Student: What surface of the target does this antibody cover?

Tutor: A mostly helical patch and an adjoining loop on large ribosomal subunit protein uL22 from Bacillota. All the structures and binding outcomes we discuss are computed predictions, not measurements.

Student: The target sequence is: MATRSKEKAAARKANADKRPQAHAKYIRISPRKVKIVIDLIRGKSVDEAAAILQFTPKAASPVVLKVLNSAIANAVNNQELNRDNLYVAEVYANPGPTLKRYVARSRGSASPMLKRTSHISVVLDQK

The starting Fv is: VH: EVTLKESGPALVKPTQTLTLTCTFSGFSERPDYLVLGWIRQPPGKALEWLANILNPGYERYNPSLKNRLTISKDTSKNQVVLTMTNMDPVDTATYYCARFVFIYIVVWGQGTMVTVSS VL: DIQMTQSPSSLSASVGDRVTITCLASEDIDSYLAWYQQKPGKAPKLLIYAADTLQSGVPSRFSGSGSGTDYTLTISSLQPEDFATYYCQQHNEYPLTFGGGTKVEIK

Predicted complex (target, then binder):
């Protein structure tokens, strides 16, 4: 029992994706809305991806750019990779928890509504 | 030092086509990764956005003017060109070249005054 | 298209005054609002983006606030160099749209 759990933990560590990446959790934008934006940058160089995001006026664009920049920083600062060789190898949005929110109205009233959230991931690789 | 410099005619006759060129320099980003565009301001009036470009296929136009506007970018010359057809006296304005980020403007050119009159 | 209504159209103030300028959007712009300062004969200059984020090099006496449709630029203590026209601009969607401007004049 304890030996098998240790073997499972060691296997997960050995199989961990080593590519530079970054993640943002609990983003208050639905996965469908995030996917519209991330589909624009899949497979692009990191510089082209950043430019496309800055051209795209969607709520998700600044959030995805922040995650992209974090992944670039991890590649450059932590793995000493050349920025000019980096591209968006994987980018995805998974569903997060659905939140129950009260929308404030004038004069102190409030209405409940559901807010979907996303977990956004950007994985870079070298060309 | 980052610069955006507009050039073009100071005077245009009604019905003529206006061509404005913006020459950009000093940006650390490559020219193909800069979002650039144009805003105009009639004398004593508010600002009006005209167009943006990243690259061919990534152009956006003010829909009230889109049949009159063409924007292009020549990265080999560090230039963005705006063409505006069928000029009218109401188009008299200062025309600014600009650098955009998430469609707000981080760098403005000095502007060029264009007068449309007979 | 998102219409931006800016008020007041002009105001008079003295050095040291607290100045407040309002910008109303015709629909929710999710805090994607920028403020520009323009002096006569000059190009505009970015002050604030994303409703409340100061651009680098902008004095801390400038602040932005608001959400949804209602936004405010505040100058906490007006200086002689702050007499200018101020414009708001939504950066939530194309087409980009600007407020009509607020001229801040010396009293």
């Amino acid at each position: 029992m304890a030996t098998r759990s240790k073997e499972k933990a060691a296997a997960r560590k050995a199989n961990a994706d080593k590519r530079p990446q970054a993640h943002a959790k609990y983003i208050r934008i639905s996965p469908r809305k995030v996917k519209i934006v991330i589909d624009l940058i899949r497979g692009k160089s990191v510089d082209e991806a950043a430019a496309i995001l800055q051209f795209t006026p969607k709520a998700a664009s600044p959030v995805v750019l922040k995650v992209l920049n974090s992944a670039i920083a991890n590649a450059v600062n932590n793995q000493e990779l050349n920025r000019d060789n980096l591209y968006v190898a994987e980018v995805y949005a998974n569903p997060g928890p659905t939140l129950k929110r009260y929308v404030a109205r004038s004069r102190g009233s409030a209405s409940p509504m559901l807010k979907r959230t996303s977990h956004i991931s950007v994985v870079l690789d070298q060309k | 030092e980052v610069t955006l410099k507009e050039s073009g005619p100071a005077l245009v006759k009604p019905t003529q086509t206006l061509t404005l060129t913006c020459t950009f320099s000093g940006f650390s980003e490559r020219p193909d990764y800069l979002v650039l565009g144009w805003i105009r301001q009639p004398p004593g009036k508010a600002l009006e956005w005209l167009a943006n470009i990243l690259n061919p296929g990534y152009e956006r136009y003010n829909p009230s003017l889109k049949n009159r506007l063409t924007i292009s970018k020549d990265t080999s010359k560090n230039q963005v060109v705006l063409t505006m057809t069928n000029m009218d006296p109401v188009d008299t304005a200062t025309y600014y070249c600009a650098r955009f980020v998430f469609i707000y403007i981080v760098v403005w050119g000095q502007g060029t005054m264009v007068t449309v009159s007979s | 298209d998102i219409q931006m209504t800016q008020s007041p159209s002009s105001l008079s103030a003295s050095v040291g005054d607290r100045v407040t300028i309002t910008c109303l959007a015709s629909e929710d712009i999710d805090s994607y609002l920028a403020w520009y300062q323009q002096k006569p004969g000059k190009a505009p200059k970015l002050l604030i983006y994303a409703a409340d984020t100061l651009q680098s090099g902008v004095p801390s006496r400038f602040s932005g606030s608001g959400s949804g449709t209602d936004y405010t630029l505040t100058i906490s203590s007006l200086q002689p160099e702050d007499f200018a026209t101020y414009y708001c601009q939504q950066h939530n969607e194309y087409p980009l749209t600007f407020g009509g401007g607020t001229k801040v004049e010396i009293k």

With each chain numbered sequentially, is changing VH valine 35 to methionine and VH leucine 54 to threonine predicted to strengthen or weaken binding?

Tutor: It is predicted to weaken it greatly. VH Val35 and Leu54 both lie against target Phe55, and the leucine also meets target Ala51 and Ile52. The variant cannot be placed reliably. It may disrupt this hydrophobic cluster, but neither substitution can be blamed alone.

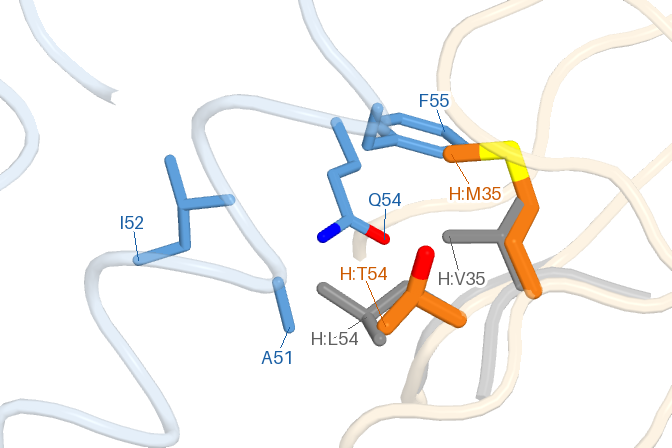
VH valine 35 to methionine and leucine 54 to threonine, overlaid on the starting pose, with old side chains gray, new ones orange, and target Ala51, Ile52, Gln54 and Phe55 blue. Each close-up shows one of several predicted models, with close polar atoms joined by dashes; the discussion ignores those that don't recur across predictions.

Student: Does VH phenylalanine 102 to isoleucine favour binding or disfavour it?

Tutor: It strongly disfavours predicted binding. VH Phe102, in CDR-H3, nestles among target Leu53, Gln54, Ser61, Pro62 and Leu65, sharing a backbone hydrogen bond with Gln54. The variant's placement is uncertain; perhaps a side chain branching beside the backbone fits poorly here.

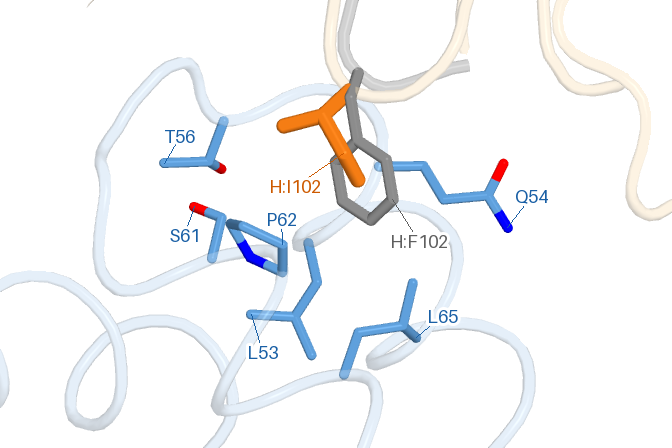
VH phenylalanine 102 to isoleucine, with target Leu53, Gln54, Pro62 and Leu65.

Student: Does VH glutamate 59 to isoleucine lose or gain affinity?

Tutor: It gains a great deal of predicted affinity, giving the best design so far. Either residue at this CDR-H2 position only grazes target Phe55, so direct contacts don't explain the gain. Neighbouring VH Tyr58 now reaches target Ile52, suggesting an indirect effect on the loop.

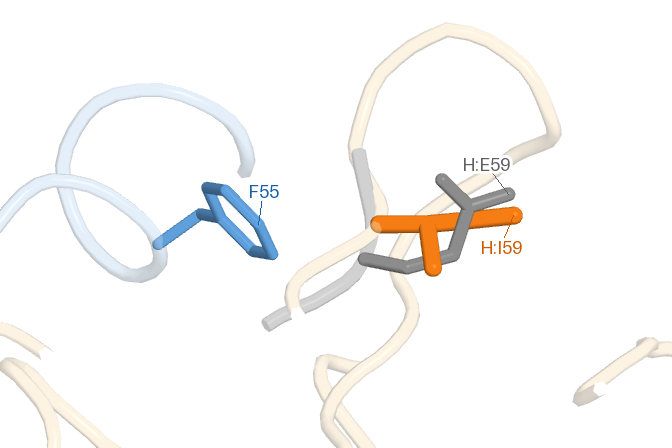
VH glutamate 59 to isoleucine, with target Phe55.

Student: Does VL tyrosine 32 to leucine make the association less stable?

Tutor: No, modelled stability is about the same, and tyrosine stays. Both residues rest against target Ala59 from CDR-L1, so that contact apparently needs no aromatic ring.

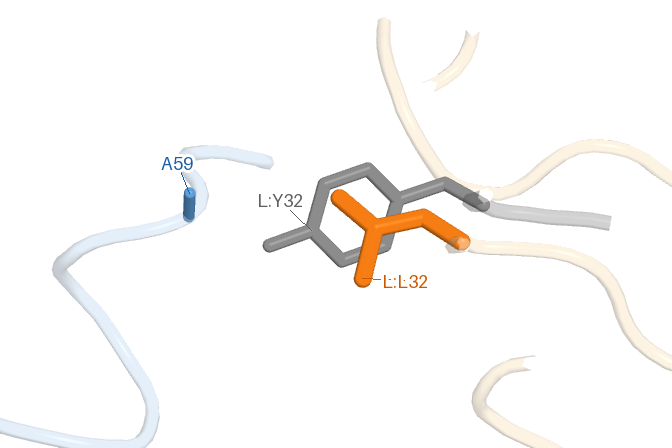
VL tyrosine 32 to leucine, with target Ala59.

Student: Would VH isoleucine 103 to glycine improve on the best design so far?

Tutor: Yes, it is a predicted improvement and is carried forward. Isoleucine leans on target Pro57, whereas glycine only brushes it and Gln54. However, VL Leu96 now contacts that proline, VL Glu93 forms a backbone hydrogen bond with it, and VL Asp30 makes a salt bridge with target Lys33. Removing bulk may let VL settle closer.

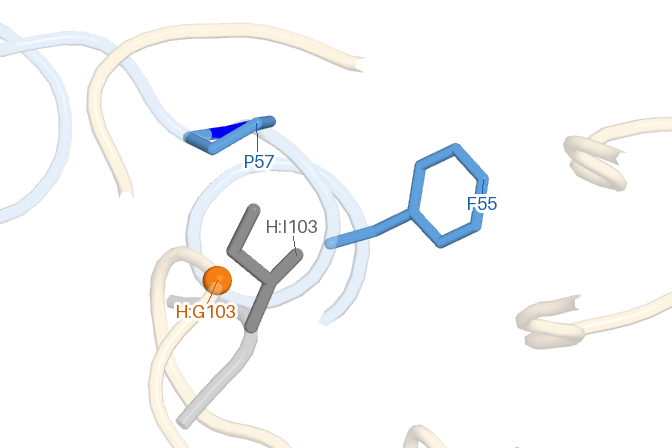
VH isoleucine 103 to glycine, with target Phe55 and Pro57.

Student: Is VH valine 35 to glutamine expected to strengthen or weaken binding?

Tutor: It is expected to weaken it sharply. Valine touches target Gln54 and Phe55. Glutamine keeps the Phe55 contact and hydrogen-bonds to the Gln54 backbone, but burying a longer, polar side chain probably costs more than that bond repays.

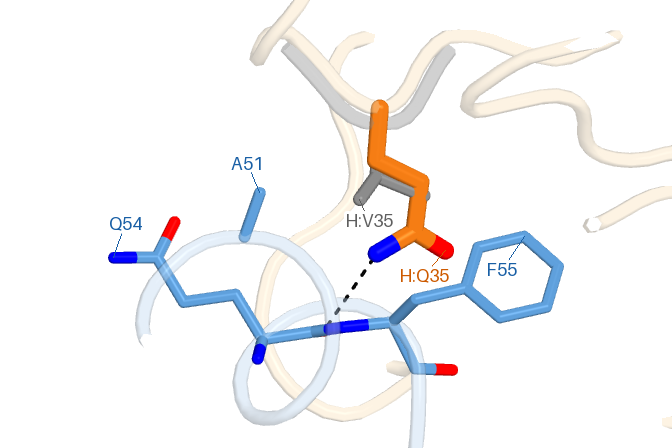
VH valine 35 to glutamine, with target Ala51, Gln54 and Phe55.

Student: Does pairing VH phenylalanine 102 to leucine with VL asparagine 92 to glycine favour binding or disfavour it?

Tutor: Neither, the prediction suggests, so the pair is not kept. Leucine preserves the backbone bond to target Gln54 but loses target Leu53 and Leu65. VL position 92 scarcely reaches the target either way. The VL Asp30 salt bridge and VL Leu96 contact also disappear, at no evident cost.

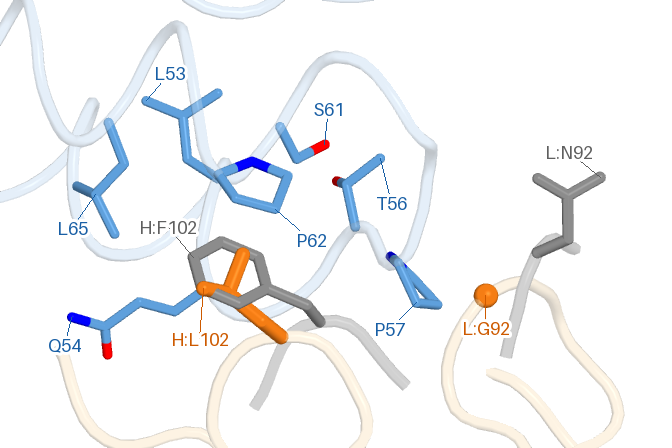
VH phenylalanine 102 to leucine and VL asparagine 92 to glycine, with target Gln54, Pro57 and Pro62.

Student: Is affinity lost or gained with VH phenylalanine 102 to valine?

Tutor: Predicted affinity is lost. The backbone bond to target Gln54 survives, but the packing shrinks to target Pro62 alone. Valine seems too short to fill the ring's place.

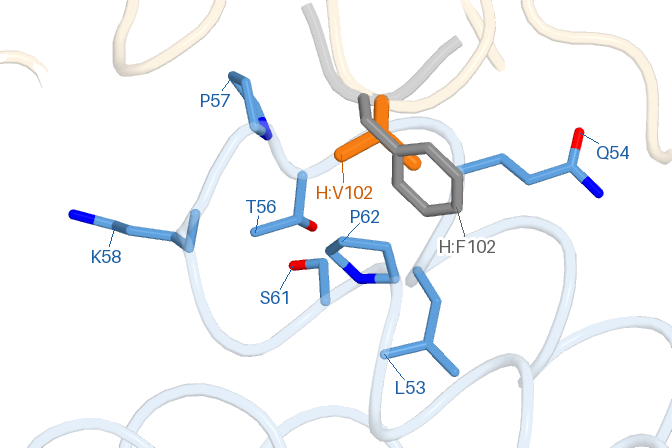
VH phenylalanine 102 to valine, with target Leu53, Gln54, Ser61 and Pro62.

Student: Does VH leucine 54 to phenylalanine destabilize the association?

Tutor: Yes, the modelled association is less stable. The ring keeps target Ala51, Ile52 and Phe55 and adds Glu48, while VH Arg30 gains a salt bridge with target Asp47. Those additions don't explain the decline; the ring may be too bulky for this spot.

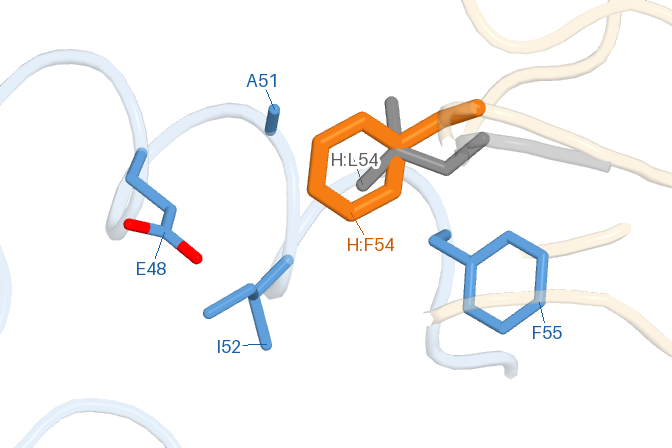
VH leucine 54 to phenylalanine, with target Glu48, Ala51, Ile52 and Phe55.

Student: Would VH tyrosine 33 to phenylalanine plus VL asparagine 92 to aspartate be an improvement?

Tutor: No, this step is predicted to be a lateral change and is set aside. The CDR-H1 ring still meets target Asp47 and Ala51 and adds Glu48, so its hydroxyl looks dispensable. VL position 92 stays peripheral, and VL Glu93 loses its backbone bond to target Pro57.

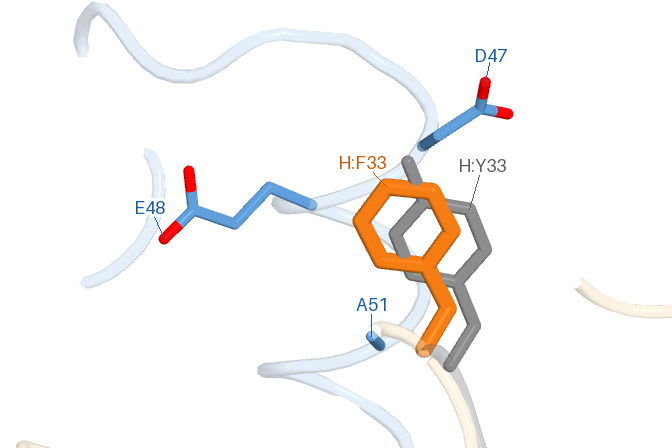
VH tyrosine 33 to phenylalanine, with target Asp47, Glu48 and Ala51.

Student: Is VH phenylalanine 102 to leucine alone predicted to strengthen or weaken binding?

Tutor: Neither; predicted binding stays about the same, and phenylalanine remains. Leucine keeps the backbone bond and reaches target Gln54, Ser61, Pro62 and Leu65, though not Leu53. The VL Asp30 and Leu96 contacts again vanish. Branching farther out than valine or isoleucine, leucine may mimic the ring better.

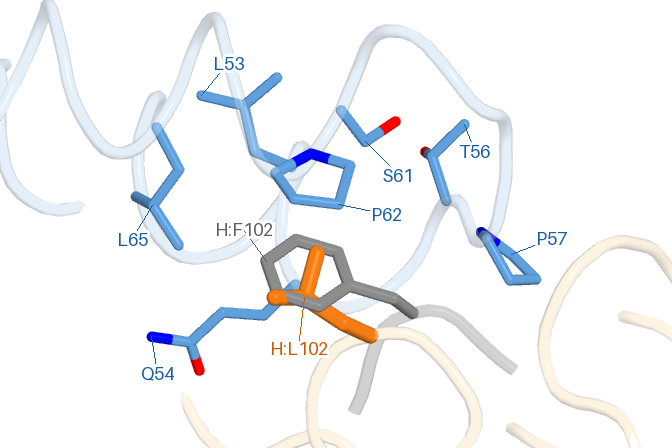
VH phenylalanine 102 to leucine, with target Gln54, Ser61, Pro62 and Leu65.

Student: Do VH tyrosine 58 to phenylalanine and VL tyrosine 32 to leucine together favour binding or disfavour it?

Tutor: They favour predicted binding, and both are kept. VH Phe58 covers target Ile52 and Phe55 as tyrosine did, and a less polar ring may suit them. VL Leu32 gives up a hydrogen bond to the target Ala59 backbone, still touches that residue, and adds target Lys58. Hydrogen bonds appear from VH Asn55 to target Glu48 and, involving backbone, from VL Asn92 to target Lys58, while the VL Glu93 bond goes. VL Leu32 alone is neutral in an earlier background, but that cannot settle the credit here.

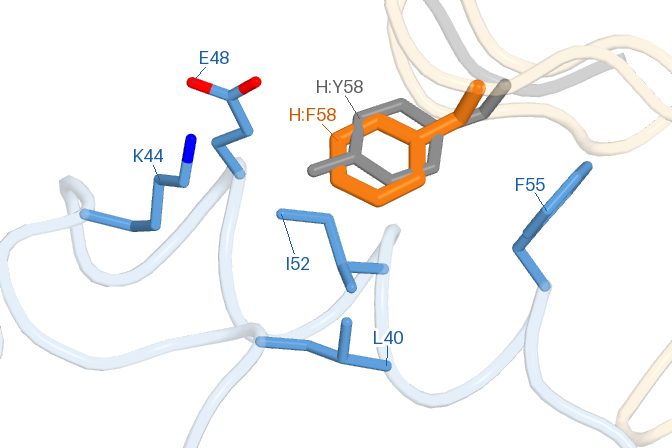
VH tyrosine 58 to phenylalanine, with target Glu48, Ile52 and Phe55.

Student: Does VH tyrosine 33 to valine with VH valine 35 to isoleucine lose or gain affinity?

Tutor: Neither gain nor loss is predicted, so the best design so far stands. VH Val33 keeps target Ala51 but loses Asp47 and Glu48, while VH Arg30 forms a salt bridge with that aspartate. VH Ile35 meets target Gln54 and Phe55 as valine does. Both substitutions may be tolerated, or their effects may cancel.

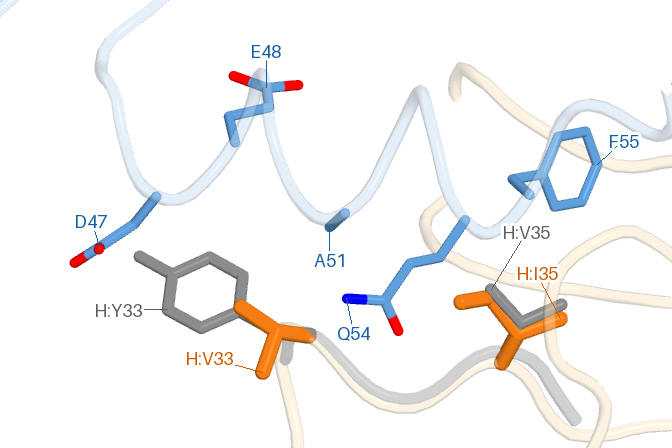
VH tyrosine 33 to valine and valine 35 to isoleucine, with target Asp47, Ala51 and Phe55.

Student: Does VH phenylalanine 102 to lysine make the association less stable?

Tutor: Yes, computed stability falls. Lysine retains the backbone bond and touches target Gln54 and Pro62, but loses Leu53, Ser61 and Leu65. The bond between VL Asn92 and target Lys58 also goes. A charge probably suits this largely nonpolar site poorly.

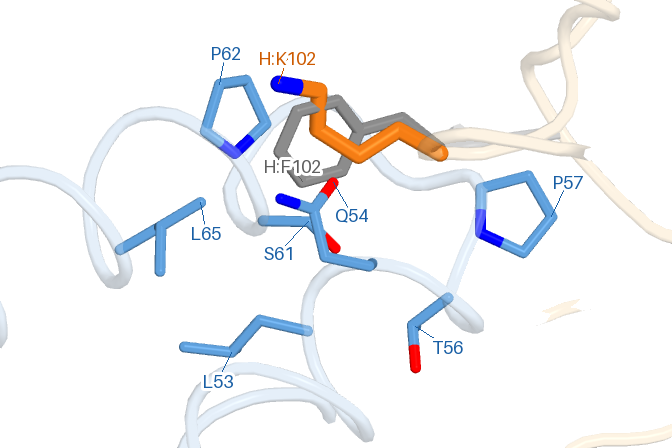
VH phenylalanine 102 to lysine, with target Leu53, Gln54, Pro62 and Leu65.

Student: Which design is best overall?

Tutor: The one carrying VH Phe58, Ile59 and Gly103 with VL Leu32, which is predicted to bind far better than the start. Its sequence is: VH: EVTLKESGPALVKPTQTLTLTCTFSGFSERPDYLVLGWIRQPPGKALEWLANILNPGFIRYNPSLKNRLTISKDTSKNQVVLTMTNMDPVDTATYYCARFVFGYIVVWGQGTMVTVSS VL: DIQMTQSPSSLSASVGDRVTITCLASEDIDSLLAWYQQKPGKAPKLLIYAADTLQSGVPSRFSGSGSGTDYTLTISSLQPEDFATYYCQQHNEYPLTFGGGTKVEIK

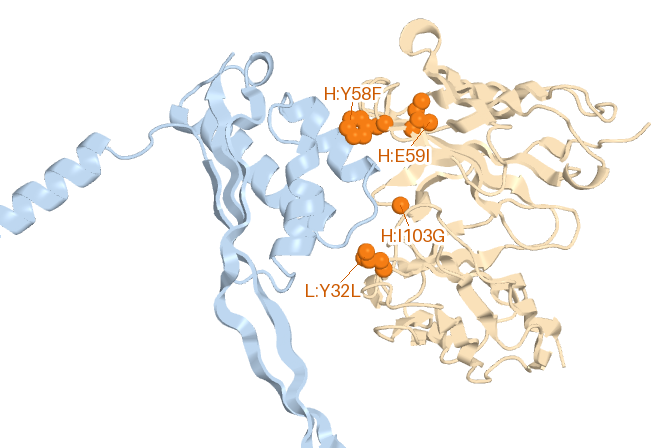
The final complex, with the target pale blue, the binder pale orange, and side chains differing from the start as orange spheres.

Student: So what does this target want from a binder?

Tutor: The predictions favour surrounding target Phe55 with a compact nonpolar residue at VH 35, leucine at VH 54 and an aromatic ring at VH 58, alongside VH Arg60 and VL Tyr94. They favour phenylalanine or leucine at VH 102, lying against target Pro62 and Leu65 and backbone-bonded to Gln54. Isoleucine at VH 59 and glycine at VH 103 seem to help indirectly, the glycine by letting VL engage target Pro57 and Lys33. VH 33 and VL 92 appear more forgiving. The predictions argue against isoleucine, valine or lysine at VH 102, glutamine at VH 35, phenylalanine at VH 54, and VH Met35 combined with Thr54.